# Editing an antibody Fv against a bacterial DNA helicase

Target, a bacterial DNA helicase or one domain of it: MSHYLISIEPEFLPQYDELPKDIKKKFKKQITLLKENPKHPSLKIHRLEGSDYWEFYVDDFYRCVFKQEGTIYKLYFVGTHKIIDRFR

Starting Fv: VH: EVQLLESGPELVRLGASVKVSCKASGYDFTLYDMYWVKQSHGKSLEWIGYIFPFFDVTSYNQKFKGKATLTVDKSSSTAFMHLNSLTSEDSAVYYCARYYAVIGDVEYYDYWGQGTSVTVSS VL: DIVMTQAAPSVPVTPGESVSISCRSSKSLDDEDGNGRLYWFLQRPGQSPQLLIYRGSDLMSGVPDRFSGSGSGTAFTLRISKVEAEDVGVYYCMQYGNGPNTFGGGTKLDVK

Structure prediction before any mutation:
């Protein structure tokens, strides 16, 4: 059962829509984990240095940038290493 | 105003299947979890599972895996619950619901459908 | 799964009196801030459930302040001061702390 909610920020949708089909599949698995077990080691959740944003891993190359407000995870960006540079 | 309107009562045969619908209005259907709850006569409520429509992410109570399947039609803002291989133990009222634990400065509301009675007959 | 127990299946009450309804869980429901991950619902006759209390003690918007919730850990109480006719129904506690959400067996408020 879910204890956490997902909020989709406006910037997120275009980047998600551009993801490869196999990455979207992995992303859905990670969203399930985020909602039900955010401490799962595959998420590798950590704060982005020098910012108030956090990231979780989709896989070795793809990341999702988020903020947590209580039980809501607000998703801002998803993509490769390039997306993280926007938060530095 | 948020509203959840469920399909009408169902009288179905033992071993058959049934599909209950829940049409949402008054909010962005894709951005909120939709939960399903079973209430058998003389028994308490049981969570069946939920679906998050944006990603089509589902999670089921283990008791209902294989019995219930949750889907959505985003274009019509409608959630569906499919029950297979019906037995008398599946006779119940089934609710769809959208609700939250409240956090911070964001308002959350508890909204339930009116319930769908499913009666399984021999 | 967390087992939720409401020991009293029915509680008699006279209109205008106060009443308390108890709920116990098989595991602590406290979050890291000490708030219980517990809801209270009312189901009036012929109606769908209505959320009254979240986080063990926080009142939903539009719910009269004669309703209050208290408790932590494994023991929780819903109190209704000055019971009114509209308060008739079955009260359920529900945990959302671990695993599938589970409900207590319900406590009927039996107005005499």
């Amino acid at each position: 059962m879910s204890h956490y909610l997902i909020s989709i920020e406006p910037e997120f949708l275009p980047q998600y829509d551009e993801l490869p089909k196999d990455i979207k599949k992995k992303f859905k698995k990670q969203i399930t984990l985020l909602k039900e077990n955010p401490k799962h080691p595959s998420l590798k959740i950590h704060r982005l240095e020098g910012s108030d944003y956090w990231e979780f891993y989709v896989d070795d190359f793809y990341r999702c940038v988020f903020k947590q407000e209580g039980t809501i995870y607000k998703l801002y960006f998803v993509g490769t290493h390039k997306i993280i540079d926007r938060f530095r | 105003e948020v509203q959840l309107l469920e399909s009408g009562p169902e009288l179905v045969r033992l071993g058959a299947s049934v599909k209950v619908s829940c049409k949402a209005s008054g909010y962005d259907f894709t951005l909120y979890d939709m939960y399903w709850v079973k209430q058998s006569h003389g028994k308490s409520l049981e969570w069946i599972g939920y679906i998050f429509p944006f990603f089509d992410v589902t999670s089921y109570n283990q008791k209902f895996k294989g019995k219930a399947t949750l889907t959505v039609d985003k274009s019509s803002s409608t959630a569906f619950m499919h029950l297979n291989s019906l037995t008398s133990e599946d006779s119940a009222v089934y609710y769809c619901a959208r609700y939250y634990a409240v956090i911070g400065d964001v308002e959350y509301y508890d909204y339930w459908g009116q319930g769908t009675s499913v009666t399984v007959s021999s | 799964d967390i087992v939720m127990t409401q020991a009293a299946p029915s509680v008699p009450v006279t209109p205008g009196e106060s009443v308390s309804i108890s709920c116990r869980s098989s595991k602590s429901l406290d979050d890291e801030d000490g708030n219980g991950r517990l809801y209270w619902f009312l189901q009036r006759p012929g109606q769908s459930p209505q959320l009254l209390i979240y986080r063990g003690s926080d009142l939903m918007s539009g719910v009269p302040d004669r309703f209050s919730g208290s408790g932590s850990g494994t023991a929780f109480t819903l109190r209704i001061s000055k019971v009114e006719a509209e308060d008739v129904g079955v009260y359920y506690c529900m945990q959302y702390g671990n695993g599938p959400n589970t409900f207590g067996g319900g406590t009927k408020l039996d107005v005499k």

The site spans helices (including Phe12, Leu13, Tyr16, Phe27, Ile31, Lys35 and Glu36), strands (including Leu5, Ile6, Ile8 and Leu75) and the N-terminal loop, Met1 to His3.

Binder residues are marked HC (heavy chain) or LC (light chain), and unmarked residues are the target's. Numbering is sequential along each chain. All structures and outcomes here are computed, not measured.

## Variant 1

Problem: LC Glu32 forms a salt bridge with Lys39. What does LC E32F do?

Solution: It is predicted to bind far worse than the start. No reliable pose emerges, but losing the charge pair is a plausible cause.

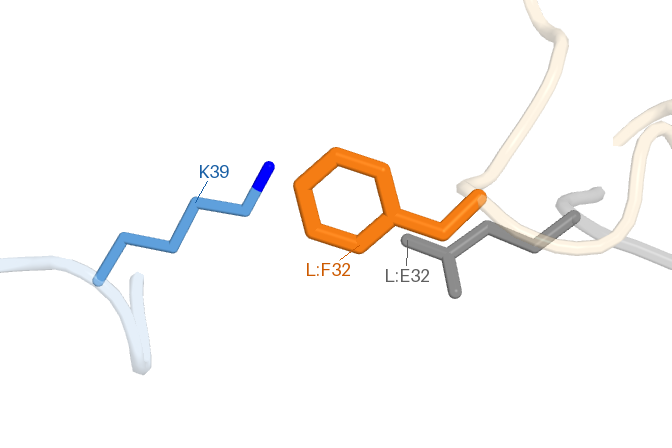
LC E32F beside Lys39, with the old side chain gray, the new orange and the target blue. Each close-up shows one of several predicted models, with close polar atoms joined by dashes; the text goes by what most predictions agree on, which may be fewer bonds.

## Variant 2

Problem: HC Val106 has no stable contact, LC Glu32 pairs with Lys39, and LC Asn98 makes a backbone hydrogen bond to His3. How does HC V106L/LC E32F/LC N98H fare?

Solution: It scores far below the start and cannot be placed confidently. LC E32F, already harmful alone, may be enough to explain this.

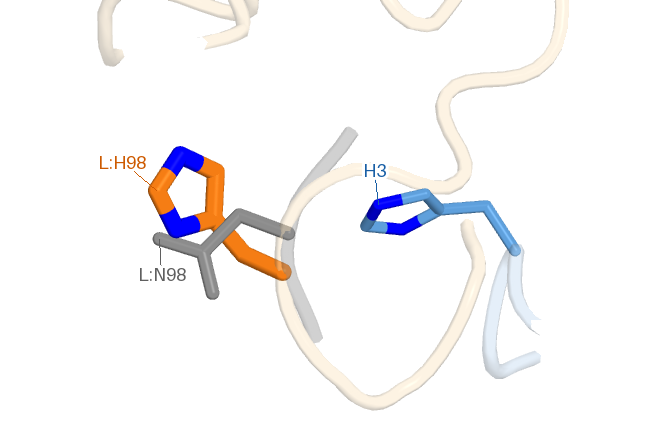
LC N98H beside His3.

## Variant 3

Problem: HC Leu31 rests on Ile8, HC Tyr100 meets Leu5, and LC Tyr96 grazes His3. What follows from HC L31A/HC Y100W/LC Y96M?

Solution: Affinity is expected to fall sharply. With no dependable pose, the edits' effects cannot be separated.

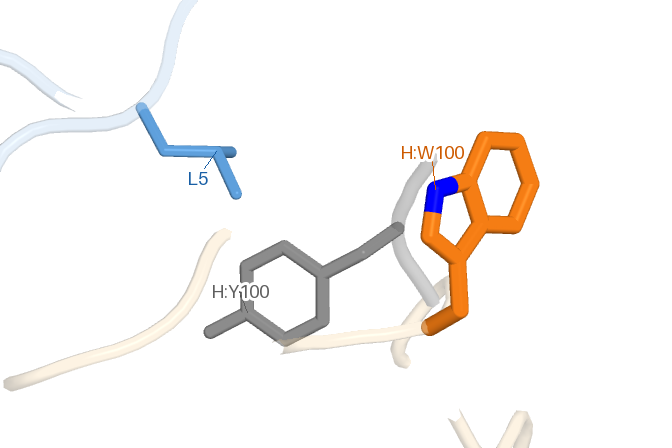
HC Y100W near Leu5, overlaid on the earlier design's pose.

## Variant 4

Problem: HC Tyr50 and HC Ser59 hydrogen-bond to Glu36, the tyrosine also meets Ser2 and Lys35, and HC Phe52 covers Ile6. What about HC Y50F/F52Y/S59A?

Solution: Predicted binding is far worse, and the pose is uncertain. Two hydroxyls vanish near Glu36 and one appears near nonpolar Ile6, but no single edit can be blamed.

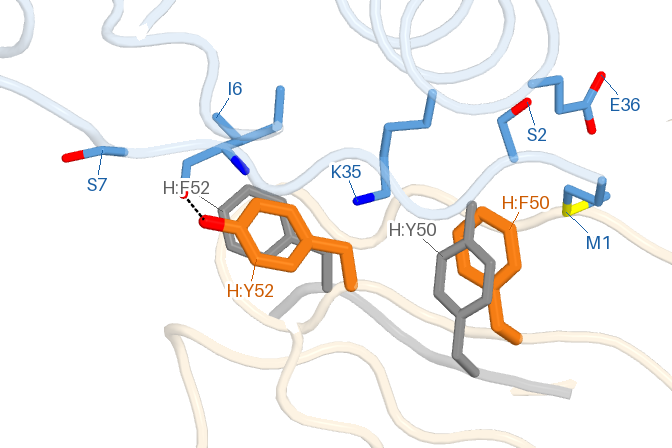
HC Y50F/F52Y near Ser2, Ile6, Lys35 and Glu36.

## Variant 5

Problem: HC Phe55 sits among Ile8, Phe12, Tyr16, Phe27, Ile31 and Leu75. How does HC F55M compare?

Solution: It scores below the start. Methionine keeps only Phe27 and Ile31, although HC Phe54 picks up Phe12 and Tyr16. A slim, flexible chain probably fills this hydrophobic pocket less fully than a ring.

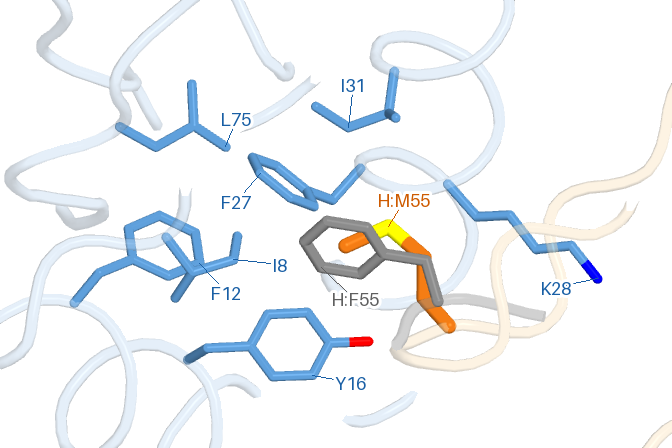
HC F55M among Ile8, Phe12, Tyr16, Phe27 and Ile31.

## Variant 6

Problem: LC Gly97 just brushes His3. What happens with LC G97Y?

Solution: Predicted binding is about the same, so the start is retained. The tyrosine finds no lasting partner on the target, which may be why it adds nothing.

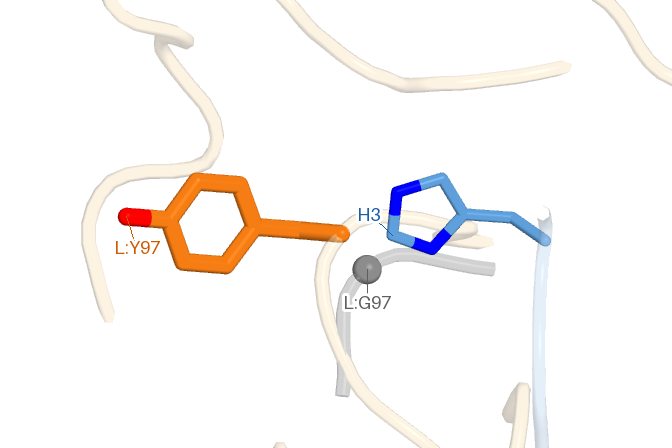
LC G97Y beside His3.

## Variant 7

Problem: HC Val57 lies against Lys28, Ile31 and Thr32. What is the effect of HC V57W?

Solution: It is expected to reduce affinity greatly. No trustworthy pose results, but tryptophan may be too bulky to fit against this helix.

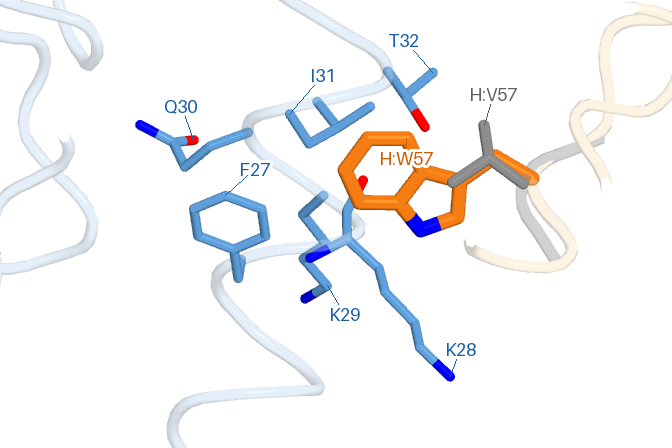
HC V57W near Lys28, Ile31 and Thr32, overlaid on the earlier design's pose.

## Variant 8

Problem: HC Leu31 contacts Ile8, LC Tyr96 skims His3, and LC Asn98 has its backbone hydrogen bond to His3. Where does HC L31M/LC Y96N/LC N98H land?

Solution: It is predicted to bind better and becomes the best design so far, with all three edits carried forward. HC Met31 still meets Ile8, LC Asn96 grazes Met1, and LC His98 has no stable contact. These contacts do not explain the gain.

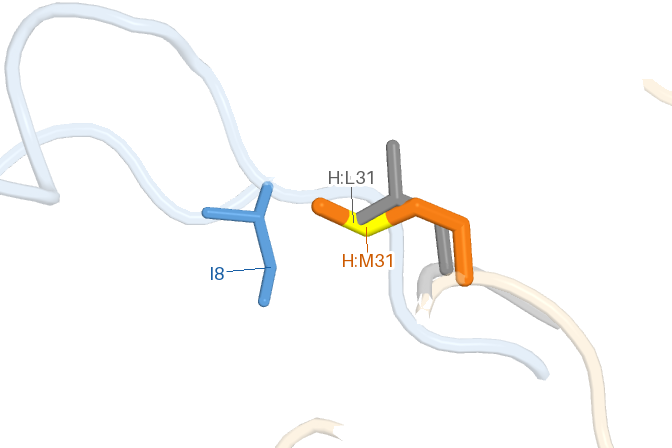
HC L31M beside Ile8.

## Variant 9

Problem: HC Tyr35 now only brushes Met1. What does HC Y35F change?

Solution: The variant scores about level with the best design so far and is not kept. Phenylalanine makes no persistent contact, and the hydroxyl apparently contributes little in this design.

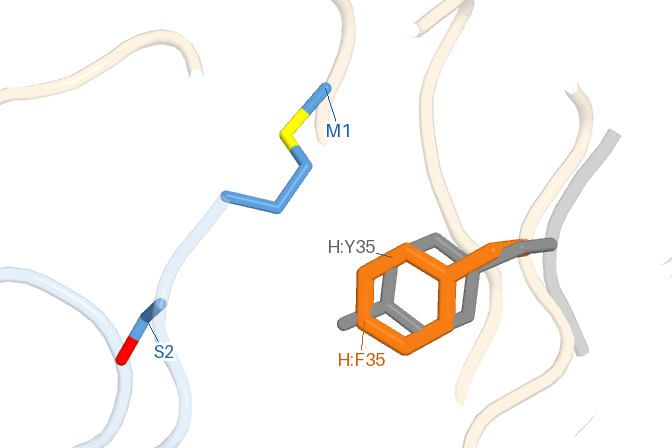
HC Y35F near Met1 and Ser2.

## Variant 10

Problem: HC Phe54 covers Ile8 and Leu13, HC Phe55 fills its pocket and reaches Lys28, and HC Val57 meets Thr32. How does HC F54H/F55I/V57L do?

Solution: It scores far below the best design so far, without a reliable pose. Lost hydrophobic packing is a likely contributor, consistent with HC F55M.

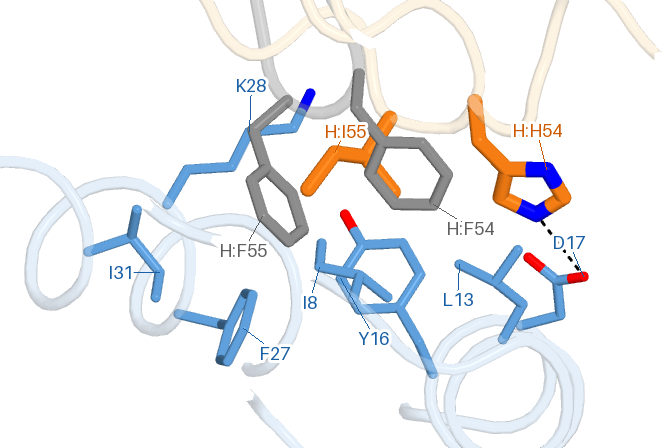
HC F54H/F55I near Ile8, Leu13, Tyr16, Phe27 and Ile31.

## Variant 11

Problem: HC Ser59 hydrogen-bonds to Glu36. What comes of HC S59G?

Solution: It is expected to enhance affinity greatly, and the edit joins the best design so far. Glycine hardly touches Glu36, but HC Tyr50 retains its bond there, and HC Tyr35 now hydrogen-bonds to His3. Removing the side chain may let the neighbours settle more favorably, outweighing the lost hydrogen bond.

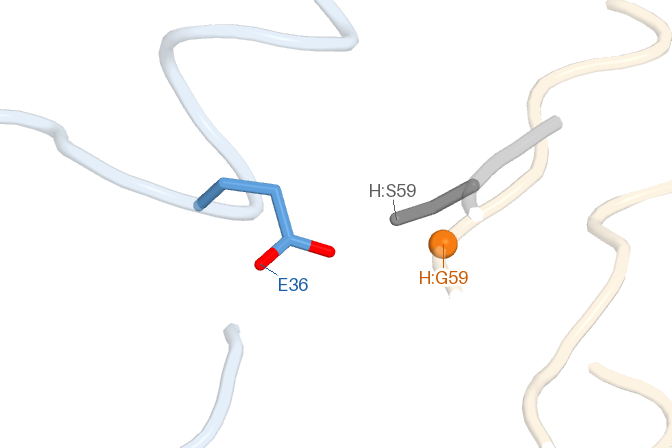
HC S59G beside Glu36.

## Variant 12

Problem: HC Tyr50 contacts His3, Lys35 and Glu36, HC Phe54 covers Ile8, Leu13 and Tyr16, and HC Phe55 occupies the pocket. What about HC Y50E/F54M/F55S?

Solution: The variant is predicted to bind far worse. The pose shifts, bringing HC Asp33 to Leu5 and Ile6. HC Glu50 bonds to His3 and meets Leu5, HC Met54 reaches Phe12, Tyr16 and Phe27, and HC Ser55 merely grazes Lys28. These contacts probably cannot replace the lost rings and the Glu36 bond.

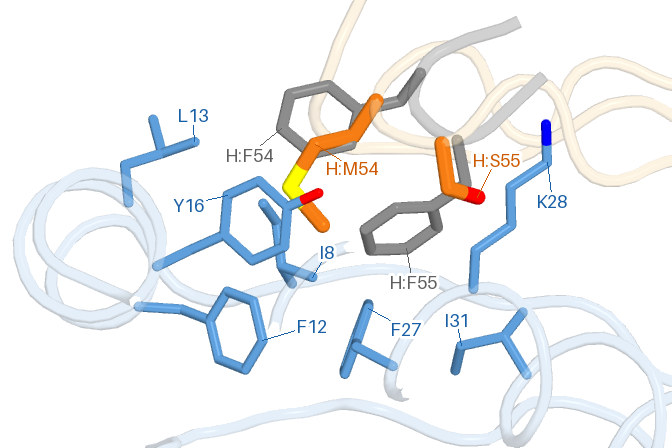
HC F54M/F55S near Phe12, Tyr16, Phe27 and Lys28.

## Variant 13

Problem: HC Asp105 has no consistent target contact. How does HC D105E fare?

Solution: Expected affinity is essentially unchanged, and the edit is dropped. HC Tyr100 gains contact with Leu5, but glutamate also finds no partner, suggesting a position outside the interface.

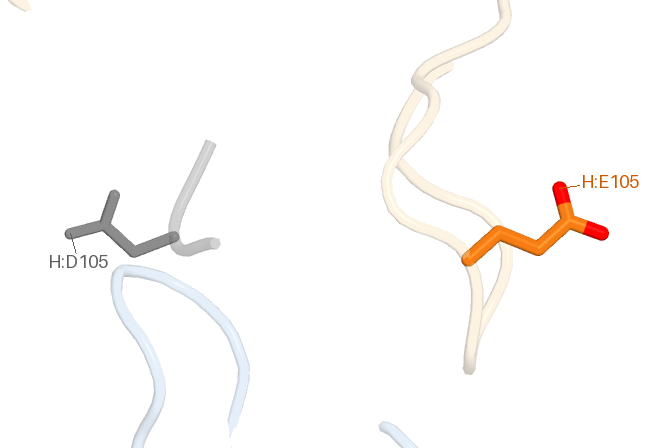
HC D105E, with the old binder overlaid on the new pose and no target residue close enough to draw.

## Variant 14

Problem: HC Tyr35 bonds to His3, while HC Phe54 and HC Phe55 cover the hydrophobic patch around Ile8 and Tyr16. What does HC Y35T/F54I/F55I do?

Solution: It scores below the best design so far. HC Thr35 skims Met1, HC Ile54 keeps only Leu13, and HC Ile55 keeps Tyr16 and Ile31, while HC Asp33 gains Leu5. Thinner packing and the missing His3 bond may both matter.

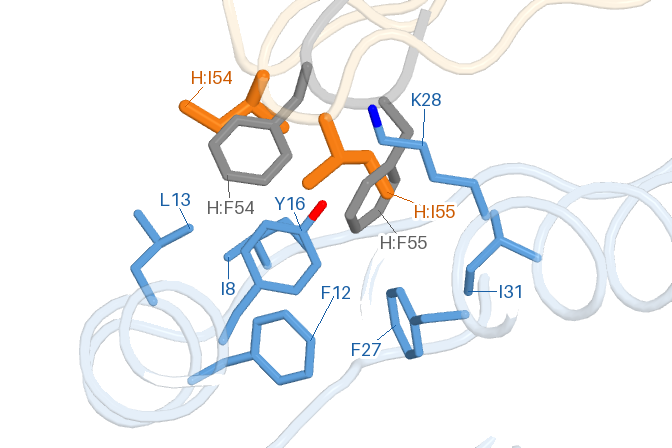
HC F54I/F55I near Ile8, Leu13, Tyr16 and Ile31.

## Variant 15

Problem: HC Tyr99 makes no stable contact with the target. What follows from HC Y99R?

Solution: It is expected to reduce affinity. Arginine hydrogen-bonds to the His3 backbone and lies against Leu5, so the contacts do not explain the loss. Partly burying a charge may cost more than they return.

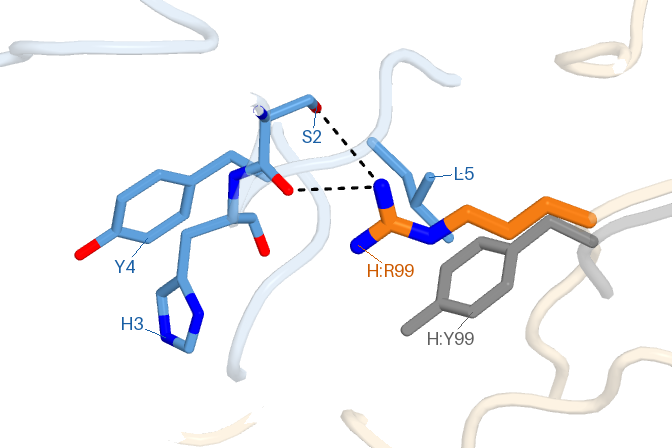
HC Y99R near Ser2, His3, Tyr4 and Leu5.

## Variant 16

Problem: HC Tyr35 bonds to His3, HC Phe52 rests on Ile6 and Ile8, and HC Gly59 brushes Glu36. Where does HC Y35I/F52M/G59R land?

Solution: Predicted binding is far worse, with no dependable pose. Arginine might crowd the spot where glycine helps, though either lost ring could also be responsible.

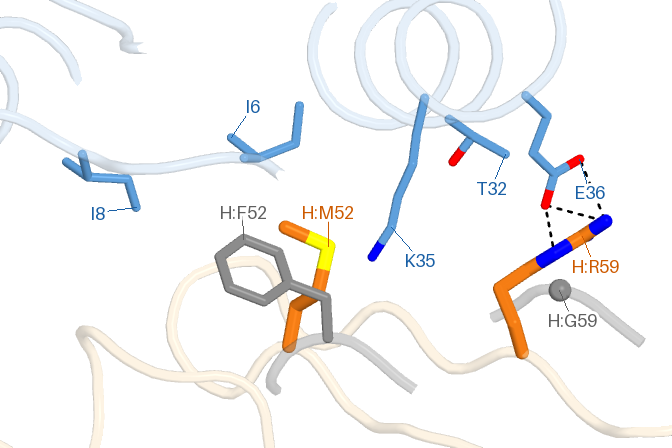
HC F52M/G59R near Ile6, Ile8, Thr32, Lys35 and Glu36.

## Variant 17

Problem: HC Phe52 lies across Ile6 and Ile8. What is the effect of HC F52W?

Solution: The variant scores far below the best design so far. Tryptophan keeps these contacts and adds Ile31, but HC Met31 and HC Phe55 lose Ile8, and HC Phe54 loses Tyr16. The larger ring seems to displace its neighbours.

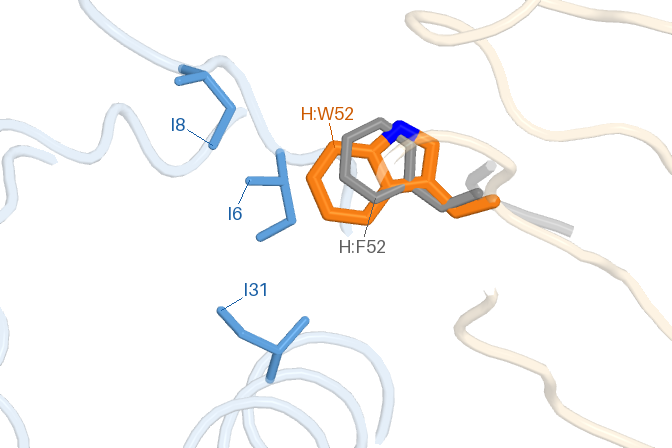
HC F52W near Ile6, Ile8 and Ile31.

## What this target wants

The overall best is variant 11, carrying HC L31M/S59G and LC Y96N/N98H. It is predicted to bind far better than the start, with a confidently modelled interface.

Its sequence: VH: EVQLLESGPELVRLGASVKVSCKASGYDFTMYDMYWVKQSHGKSLEWIGYIFPFFDVTGYNQKFKGKATLTVDKSSSTAFMHLNSLTSEDSAVYYCARYYAVIGDVEYYDYWGQGTSVTVSS VL: DIVMTQAAPSVPVTPGESVSISCRSSKSLDDEDGNGRLYWFLQRPGQSPQLLIYRGSDLMSGVPDRFSGSGSGTAFTLRISKVEAEDVGVYYCMQNGHGPNTFGGGTKLDVK

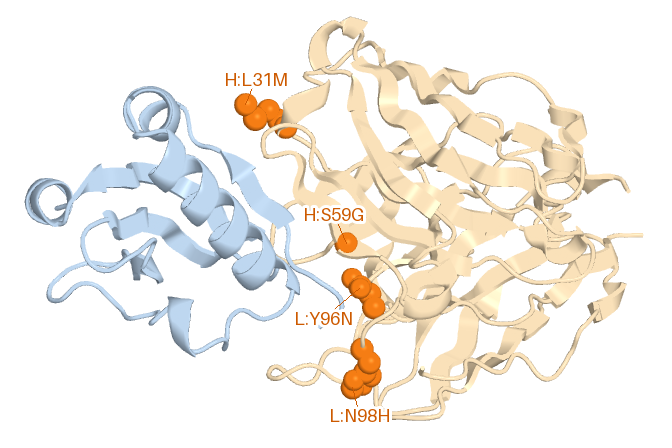
The final complex, with the target pale blue, the binder pale orange and side chains that differ from the start as orange spheres.

The predictions favor an interface led by the heavy chain's CDR-H2. Phenylalanines at HC 52, 54 and 55 cover the hydrophobic surface between strand and helices, with HC Phe55 in the pocket. HC Met31 on Ile8 and a compact HC Val57 against Ile31 and Thr32 flank them.

At the polar rim, the favored design pairs HC Asp33 with Lys35, HC Tyr50 with Glu36, and HC Tyr35 with His3. Glycine at HC 59 gives the clearest predicted gain from a single edit.

The predictions disfavor tryptophan at HC 52 or 57, nonaromatic replacements at HC 55, arginine at HC 99, and phenylalanine in place of LC Glu32. An added contact can accompany worse predicted binding, so judge each side chain by how it fits with its neighbours.